Client: The target is a toxin from a Flavobacteriaceae bacterium.

Target sequence: MKLKLSQKTLYDLEAIYSYGEDKFGSKQSYEYLKSINEHFKIILENPNIGRNRNEIKIGLHSFPHRSHIIFYRVFKENNRIVSVLHGSRDYVNFLKK

Starting minibinder sequence: MRRKVAIAQSDDGNVLIIIIELNPEDGSIRLTIIREKDDKLKELEIDEDLDSSFGNIDEIEAYFDKKGRLHIILRNGDKKATIIIPKEKLLQ

Modelled complex:
């Protein structure tokens, strides 16, 4: 079973890395992405660990990571990370269809 | 040129951050692979050329094979490109 990252997530990770690099330095930004990857691995191994978010979109789950929230969907053969958004954003409106 | 970031982890727990910059005009790619060694960050830059008809990248997969080589698979719909980076380049 593989964890798939959406194109949106690839941009989200870039934005998180670049922001952290600018504000805190490369080492801290690397460590933050490393910690996000640890949560991706947990989700792969235990996809029911996150909160159900059907109120936003059917099949959506969320799992908090420090100041961000990891959004993902669970499929029979794989899990898909949909986005990684800062918790201060209006993510409900942003994630609706 | 838009950057995208992927993450790979080897079986021994070494985490690589892979920054991918594609120039859509000529298909050139710069990969920046960031890893930690002895509490310091190391960077490896690799320049590659994709077929100019490849276009955008809508999916990235990165994994280590049994010989410790890093595979970076880039996709755009039905199009696929694979970049393989030898273990010794990653051990510096």
């Amino acid at each position: 079973m593989k964890l798939k990252l959406s194109q949106k997530t690839l941009y989200d990770l870039e934005a998180i890395y670049s922001y952290g690099e600018d504000k805190f330095g490369s080492k801290q930004s690397y460590e933050y992405l490393k910690s996000i990857n640890e949560h991706f691995k947990i989700i792969l191994e235990n996809p029911n660990i996150g909160r159900n978010r059907n109120e936003i979109k059917i099949g959506l789950h969320s799992f908090p990571h420090r100041s961000h929230i990891i959004f993902y969907r669970v499929f029979k053969e794989n899990n898909r990370i949909v986005s990684v958004l800062h918790g201060s954003r209006d993510y409900v409106n942003f994630l609706k269809k | 040129m838009r950057r995208k970031v992927a993450i790979a982890q080897s079986d021994d727990g070494n985490v690589l951050i892979i920054i991918i910059e594609l120039n859509p005009e000529d298909g050139s790619i710069r990969l920046t692979i960031i890893r930690e060694k002895d509490d310091k960050l190391k960077e490896l830059e690799i320049d590659e050329d994709l077929d100019s008809s490849f276009g955008n990248i809508d999916e990235i997969e990165a994994y280590f094979d049994k010989k410790g080589r890093l595979h970076i698979i880039l996709r755009n719909g039905d199009k696929k490109a694979t970049i393989i980076i030898p273990k010794e380049k990653l051990l510096q």

Consultant: All the structures and binding outcomes we discuss are computed, and none comes from measurement.

Client: Round one changes the binder's arginine 2 to alanine and valine 15 to glutamine. What happens?

Consultant: Arg2 only grazes target Tyr11, while Val15, on strand 2, rests against target Lys34 and hydrogen-bonds through its backbone to target Tyr30. The pair is predicted to be very damaging. No reliable complex emerges, so neither mutation can be blamed individually.

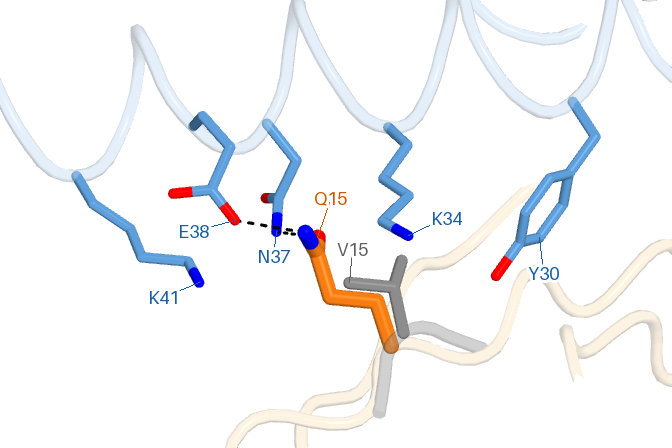
Valine 15 to glutamine near target Tyr30 and Lys34, with the old side chain gray, the new one orange and target residues blue. In every panel, a dashed line is a polar contact in that particular model; only those that persist from model to model count as bonds in the text.

Client: What about arginine 3 to lysine, isoleucine 7 to methionine, valine 15 to asparagine and glutamate 59 to asparagine?

Consultant: Arg3 forms a salt bridge with target Glu14 and a hydrogen bond with Ser18. Ile7 lies against the target's Leu13 and Asn37, Val15 against its Lys34, and Glu59 pairs with its Lys4. This variant is a far poorer predicted binder. Its placement is uncertain, though disturbing charge pairs and packing together may explain the loss.

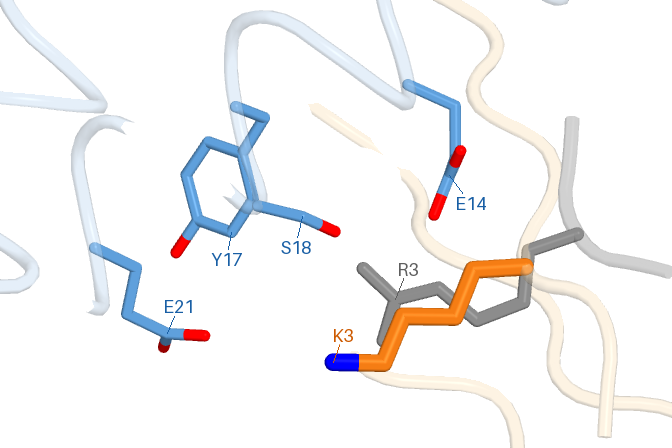
Arginine 3 to lysine beside target Glu14 and Ser18.

Client: Round three is aspartate 39 to glycine.

Consultant: This loop residue hydrogen-bonds through its backbone to target Lys27. The mutation is predicted to be tolerated, with no real change. Glycine keeps that bond, which needs no side chain, and the starting design remains the incumbent.

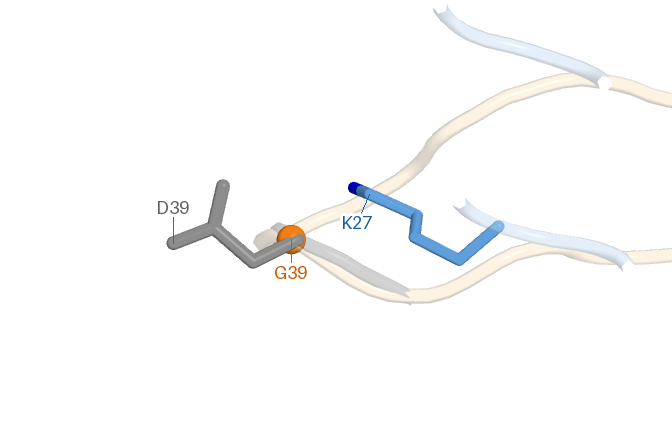
Aspartate 39 to glycine beside target Lys27.

Client: And lysine 4 to tryptophan, valine 15 to aspartate, isoleucine 17 to methionine and aspartate 39 to glutamate?

Consultant: Lys4 lies against target Leu10 and Tyr11, and Ile17 against target Tyr17, Tyr30 and Leu33. Val15 and Asp39 have the backbone bonds just described. The set is predicted to bind more weakly. Met17 keeps its partners, but Trp4 loses Tyr11, Glu39 loses its bond, and binder Val5 loses a backbone bond to target Leu10. Asp15 also sits near target Glu38, where like charges probably repel.

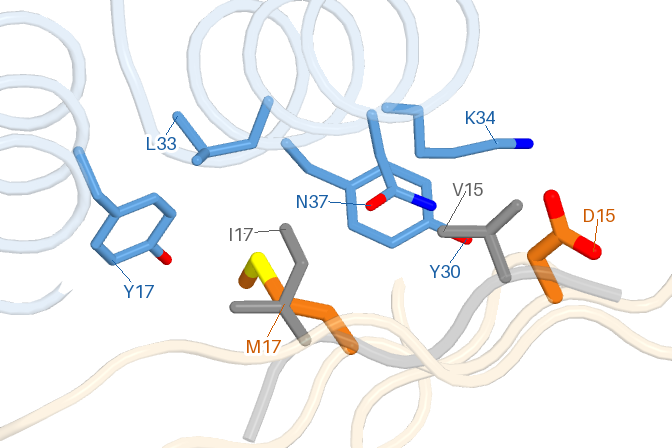
Isoleucine 17 to methionine and valine 15 to aspartate, with target Tyr17, Tyr30, Leu33 and Lys34.

Client: Round five has arginine 35 to lysine and isoleucine 60 to valine.

Consultant: Arg35 just brushes target Tyr30, and Ile60, on strand 5, contacts target Leu10. The variant is predicted to bind much worse. It has no dependable pose, and the old contacts don't explain so large a loss from such conservative mutations.

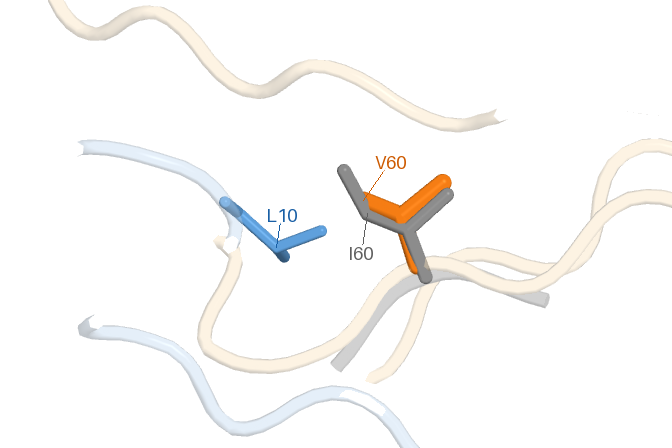
Isoleucine 60 to valine near target Leu10, overlaid on the earlier design's pose.

Client: How about isoleucine 17 to threonine, isoleucine 34 to threonine, glutamate 36 to valine and lysine 40 to arginine?

Consultant: Both isoleucines lean on target Tyr17. Glu36 forms salt bridges with target Lys27 and Lys34, while Lys40 hardly reaches Lys27. Together these mutations are predicted to be severely damaging. No trustworthy pose results, but threonines offer less hydrophobic cover and valine cannot pair with lysines, so both effects could contribute.

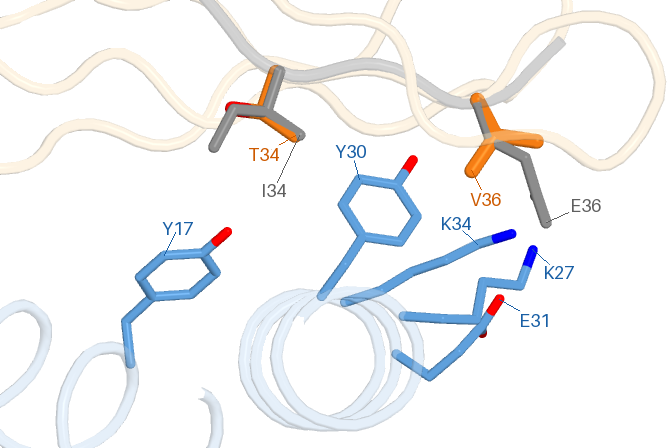
Glutamate 36 to valine and isoleucine 34 to threonine near target Tyr17, Lys27 and Lys34, overlaid on the earlier pose.

Client: Round seven combines aspartate 39 to glycine with alanine 62 to leucine.

Consultant: Asp39 has its backbone bond to target Lys27, and Ala62, on strand 5, has no lasting target contact. The combination is predicted to bind more tightly and becomes the incumbent. Leu62 lightly touches target Leu3 and Leu5. Binder Asp58 gains a backbone bond to target Gln7, and binder Glu59 a salt bridge to target Arg80. Since Gly39 alone was neutral, leucine probably makes the difference, perhaps by settling strand 5 against the target.

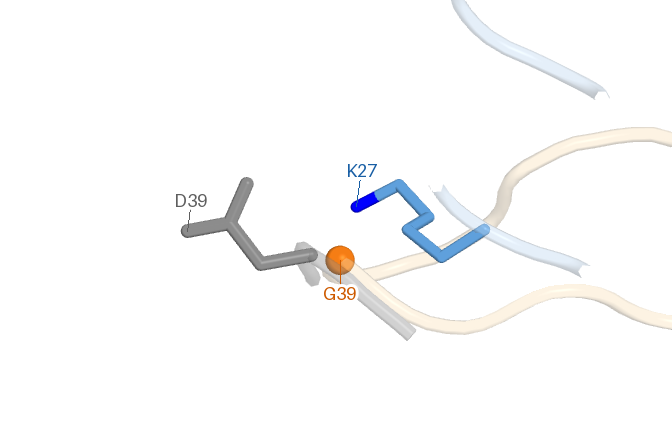
Aspartate 39 to glycine next to target Lys27.

Client: What follows from valine 5 to tryptophan, arginine 35 to histidine, isoleucine 57 to asparagine and isoleucine 60 to serine?

Consultant: Val5, on strand 1, bonds to target Leu10's backbone and nestles against Leu13 and Glu14. Ile60 contacts target Leu10 and now bonds to Leu5's backbone. Arg35 and Ile57 have only glancing contacts. The result is a much poorer predicted binder, without a convincing pose. Tryptophan may crowd the target helix, while serine would offer Leu10 little hydrophobic surface.

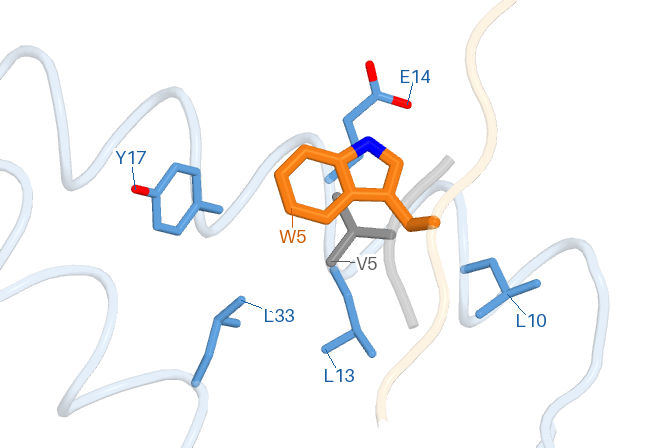
Valine 5 to tryptophan among target Leu10, Leu13, Glu14 and Tyr17.

Client: Round nine is isoleucine 60 to methionine.

Consultant: Ile60 links the target's Leu5 backbone and Leu10 side chain. The mutation is predicted to be advantageous, and Met60 joins the incumbent. Its partners are unchanged, so the contacts don't explain the gain, although a flexible hydrophobic chain might fit Leu10 more comfortably.

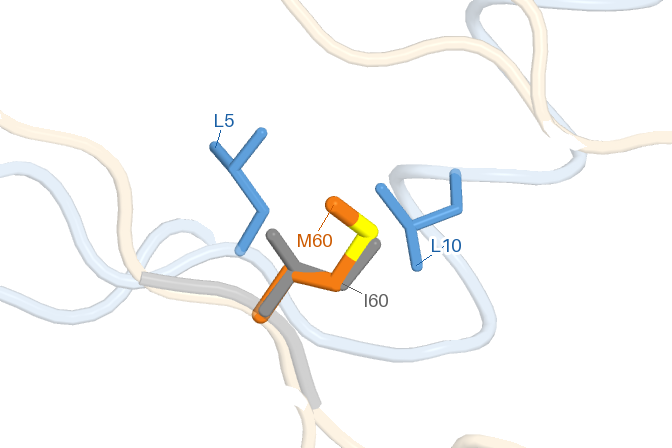
Isoleucine 60 to methionine with target Leu5 and Leu10.

Client: Then arginine 3 to alanine, aspartate 58 to asparagine, glutamate 59 to aspartate and leucine 62 to methionine?

Consultant: Arg3 holds target Glu14 and Ser18, Asp58 bonds to target Gln7, Glu59 pairs with target Arg80, and Leu62 skims target Leu3 and Leu5. This set is predicted to bind far more weakly. Those hydrogen bonds and salt bridges vanish, as does Met60's backbone bond. Alanine cannot pair with Glu14, and aspartate may be too short to reach Arg80.

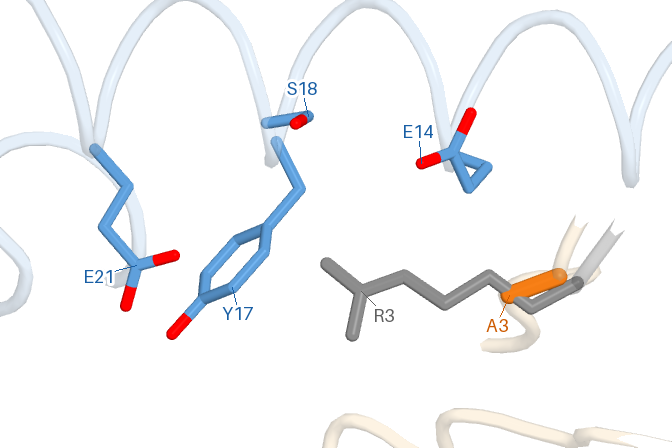
Arginine 3 to alanine near target Glu14 and Ser18.

Client: Round eleven is valine 5 to isoleucine.

Consultant: Val5 sits against target Leu13 and Glu14, its backbone bonded to Leu10. Isoleucine is predicted to be tolerated, without a clear gain, so the incumbent stays. It keeps those contacts and reaches target Tyr17, suggesting room for an extra methyl group.

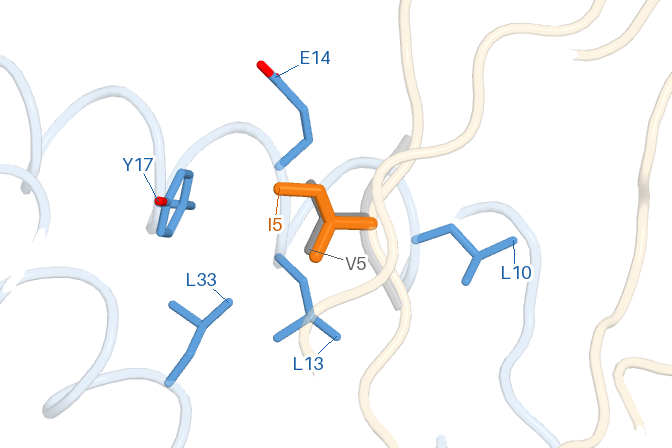
Valine 5 to isoleucine with target Leu10, Leu13, Glu14 and Tyr17.

Client: What of arginine 2 to lysine, valine 5 to tyrosine, isoleucine 57 to threonine and glutamate 59 to glutamine?

Consultant: Arg2 now rests on target Tyr11, Val5 sits by target Leu13, Ile57 grazes target Gln7 and Leu10, and Glu59 pairs with target Arg80. The variant is predicted to bind far worse and finds no reliable pose. An aromatic ring may again be too bulky at position 5, and glutamine lacks the charge for a salt bridge.

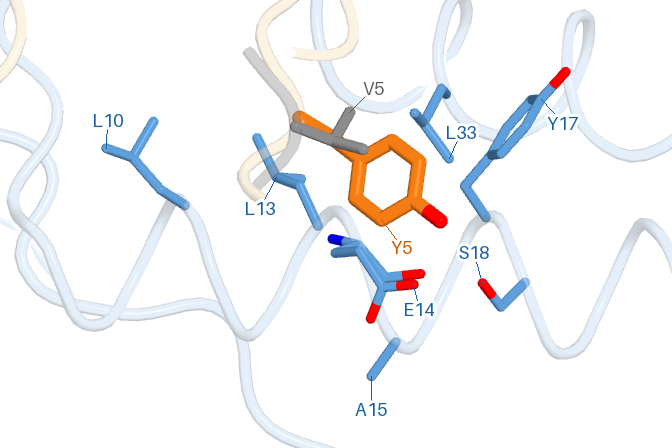
Valine 5 to tyrosine near target Leu13, Glu14 and Tyr17, overlaid on the earlier pose.

Client: Round thirteen brings lysine 4 to phenylalanine, leucine 22 to isoleucine, glycine 39 to aspartate and methionine 60 to valine.

Consultant: Lys4 contacts target Gln7, Leu10 and Tyr11, hydrogen-bonding to the tyrosine. Leu22 has no steady partner, while Gly39 and Met60 bond to target Lys27 and Leu5, respectively. This is a poorer predicted binder. Val60 keeps its contacts, but Phe4 loses Gln7 and the hydrogen bond, and Asp39 loses its bond. Binder Arg2 leaves target Tyr11 and Arg3 leaves Ser18, so the ring may unsettle that end of strand 1.

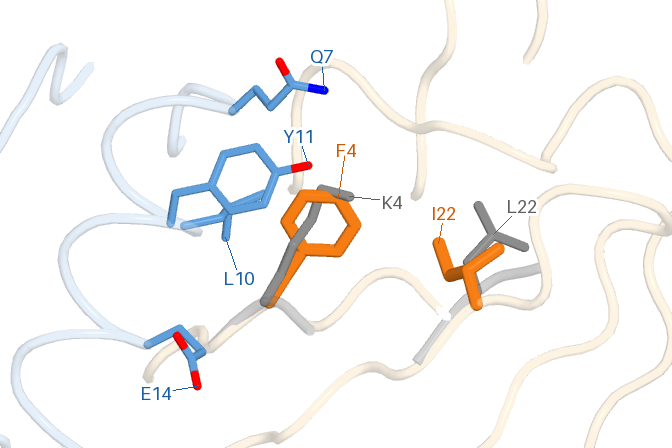
Lysine 4 to phenylalanine and leucine 22 to isoleucine, with target Gln7, Leu10 and Tyr11.

Client: And arginine 3 to isoleucine alone?

Consultant: Arg3 lies along target Glu14, pairs with its charge and bonds to Ser18. The mutation is predicted to be damaging. Isoleucine still touches Glu14 but makes neither polar interaction, which suggests that arginine's charged tip matters beyond simple packing.

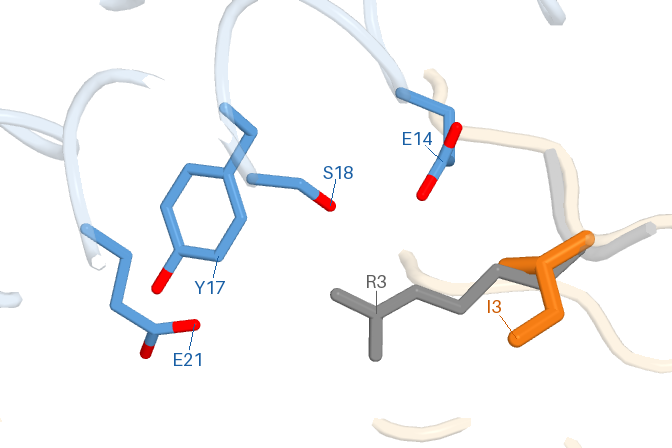
Arginine 3 to isoleucine beside target Glu14 and Ser18.

Client: Round fifteen pairs isoleucine 7 to threonine with methionine 60 to valine.

Consultant: Ile7 contacts target Leu13, Leu33 and Asn37, and Met60 contacts target Leu5 and Leu10. The pair is predicted to be tolerated, roughly matching the incumbent without replacing it. Thr7 trades the leucines for a hydrogen bond to Asn37, a possible compensation, while binder Gln9 loses its bonds to target Asn37 and Lys41. Val60 keeps its contacts, so valine can evidently be accommodated there.

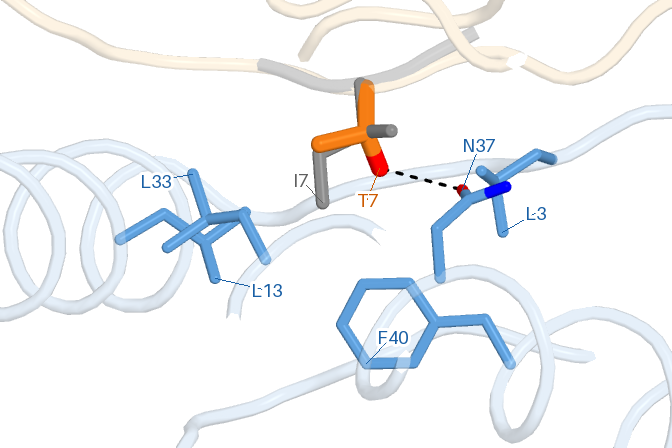
Isoleucine 7 to threonine among target Leu13, Leu33 and Asn37.

Client: What does leucine 41 to tyrosine do?

Consultant: Leu41, on strand 4, fits against target Ser26, Lys27 and Tyr30. Tyrosine is predicted to be strongly damaging. It bonds to Lys27's backbone but loses Ser26, and the distant binder residues Arg2, Arg3 and Lys4 each lose contact with a partner. The larger ring may shift the whole binder.

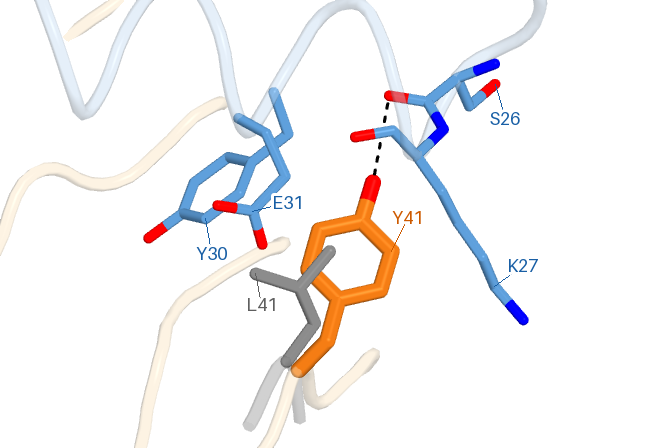
Leucine 41 to tyrosine with target Ser26, Lys27 and Tyr30, the old binder overlaid on the new pose.

Client: Round seventeen has glutamine 9 to lysine, glycine 13 to aspartate, methionine 60 to isoleucine and leucine 62 to isoleucine.

Consultant: Gln9 hydrogen-bonds to target Asn37 and Lys41, and Gly13 has no steady contact. Met60 and Leu62 both meet target Leu5. The variant is predicted to bind much more weakly. Lys9 loses its hydrogen bonds and puts positive charge beside Lys41, which probably repels it. Ile60 also lacks the backbone bond to Leu5.

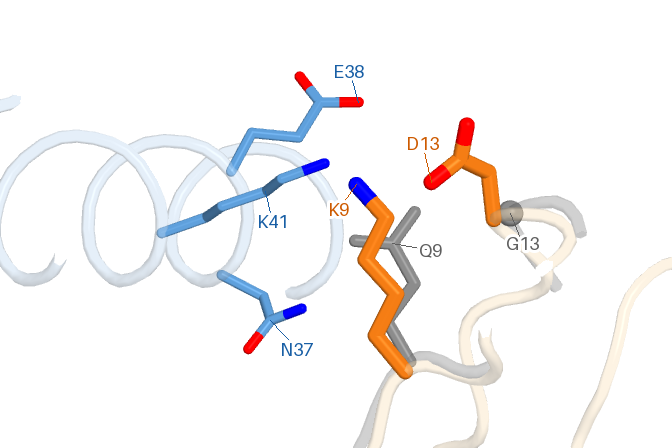
Glutamine 9 to lysine and glycine 13 to aspartate near target Asn37, Glu38 and Lys41.

Client: How about lysine 4 to methionine, valine 5 to isoleucine, leucine 44 to valine and phenylalanine 54 to leucine?

Consultant: Lys4 contacts target Gln7, Leu10 and Tyr11, and Val5 target Leu10, Leu13 and Glu14. Leu44 and Phe54 have no lasting target partners. This is a better predicted binder and becomes the incumbent. Met4 retains Leu10 and Tyr11, and Ile5 adds Tyr17. The backbones of binder Ile57 and Asp58 gain bonds to target Gln7 and Arg80, respectively. Uncharged methionine may suit this hydrophobic patch, but Ile5 alone was neutral and the other mutations aren't isolated.

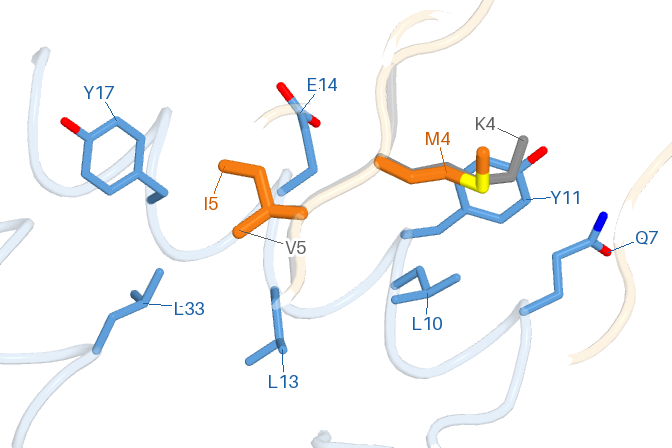
Valine 5 to isoleucine and lysine 4 to methionine, with target Leu10, Tyr11, Leu13 and Tyr17.

Client: Round nineteen is arginine 2 to lysine, methionine 4 to valine, leucine 41 to alanine and glutamate 61 to aspartate.

Consultant: Arg2 and Met4 share target Tyr11, Leu41 covers target Ser26, Lys27 and Tyr30, and Glu61 lies against target Lys2 and Lys4. The set is predicted to bind much worse. Binder Lys2 and Asp61 have no steady contacts, Val4 keeps only Leu10, and Ala41 only Tyr30. Every replacement is shorter, so lost reach is a plausible cause.

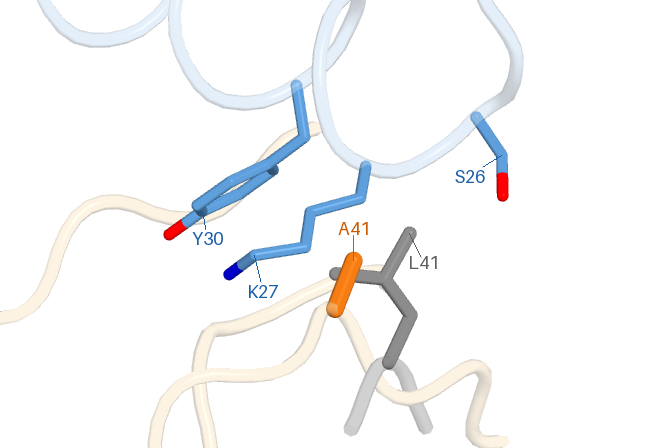
Leucine 41 to alanine near target Ser26, Lys27 and Tyr30.

Client: Which design comes out best?

Consultant: The one from round eighteen, a far better predicted binder than the start, with a confidently modelled interface. It carries Met4, Ile5, Gly39, Val44, Leu54, Met60 and Leu62.

Its sequence is: MRRMIAIAQSDDGNVLIIIIELNPEDGSIRLTIIREKDGKLKEVEIDEDLDSSLGNIDEMELYFDKKGRLHIILRNGDKKATIIIPKEKLLQ

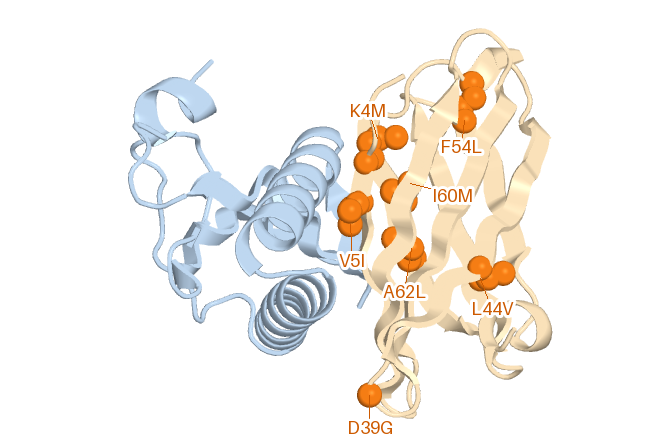
The final complex, target pale blue and binder pale orange, with side chains that differ from the start as orange spheres.

Client: What does this target want from a binder?

Consultant: The predictions favor medium-sized hydrophobic side chains against its helices: methionine at binder positions 4 and 60 by target Leu10, valine or isoleucine at 5 by Leu13, isoleucine at 17 by Tyr17 and Leu33, and leucine at 41 by Tyr30. They also favor keeping strand 5's backbone bonded to target Leu5 and Gln7, with leucine at binder position 62.

The preferred polar partners are binder Arg3 for target Glu14 and Ser18, Gln9 for Asn37 and Lys41, Glu36 for Lys27, and Glu59 for Lys4 and Arg80. Positions 7 and 39 appear more forgiving.

The clearest things to avoid are isoleucine in place of Arg3 and tyrosine at 41. On weaker evidence from combined mutations, the predictions also disfavor aromatic rings at 4 or 5, polar replacements for Val15, positive charge at 9, and side chains too short to reach their partners.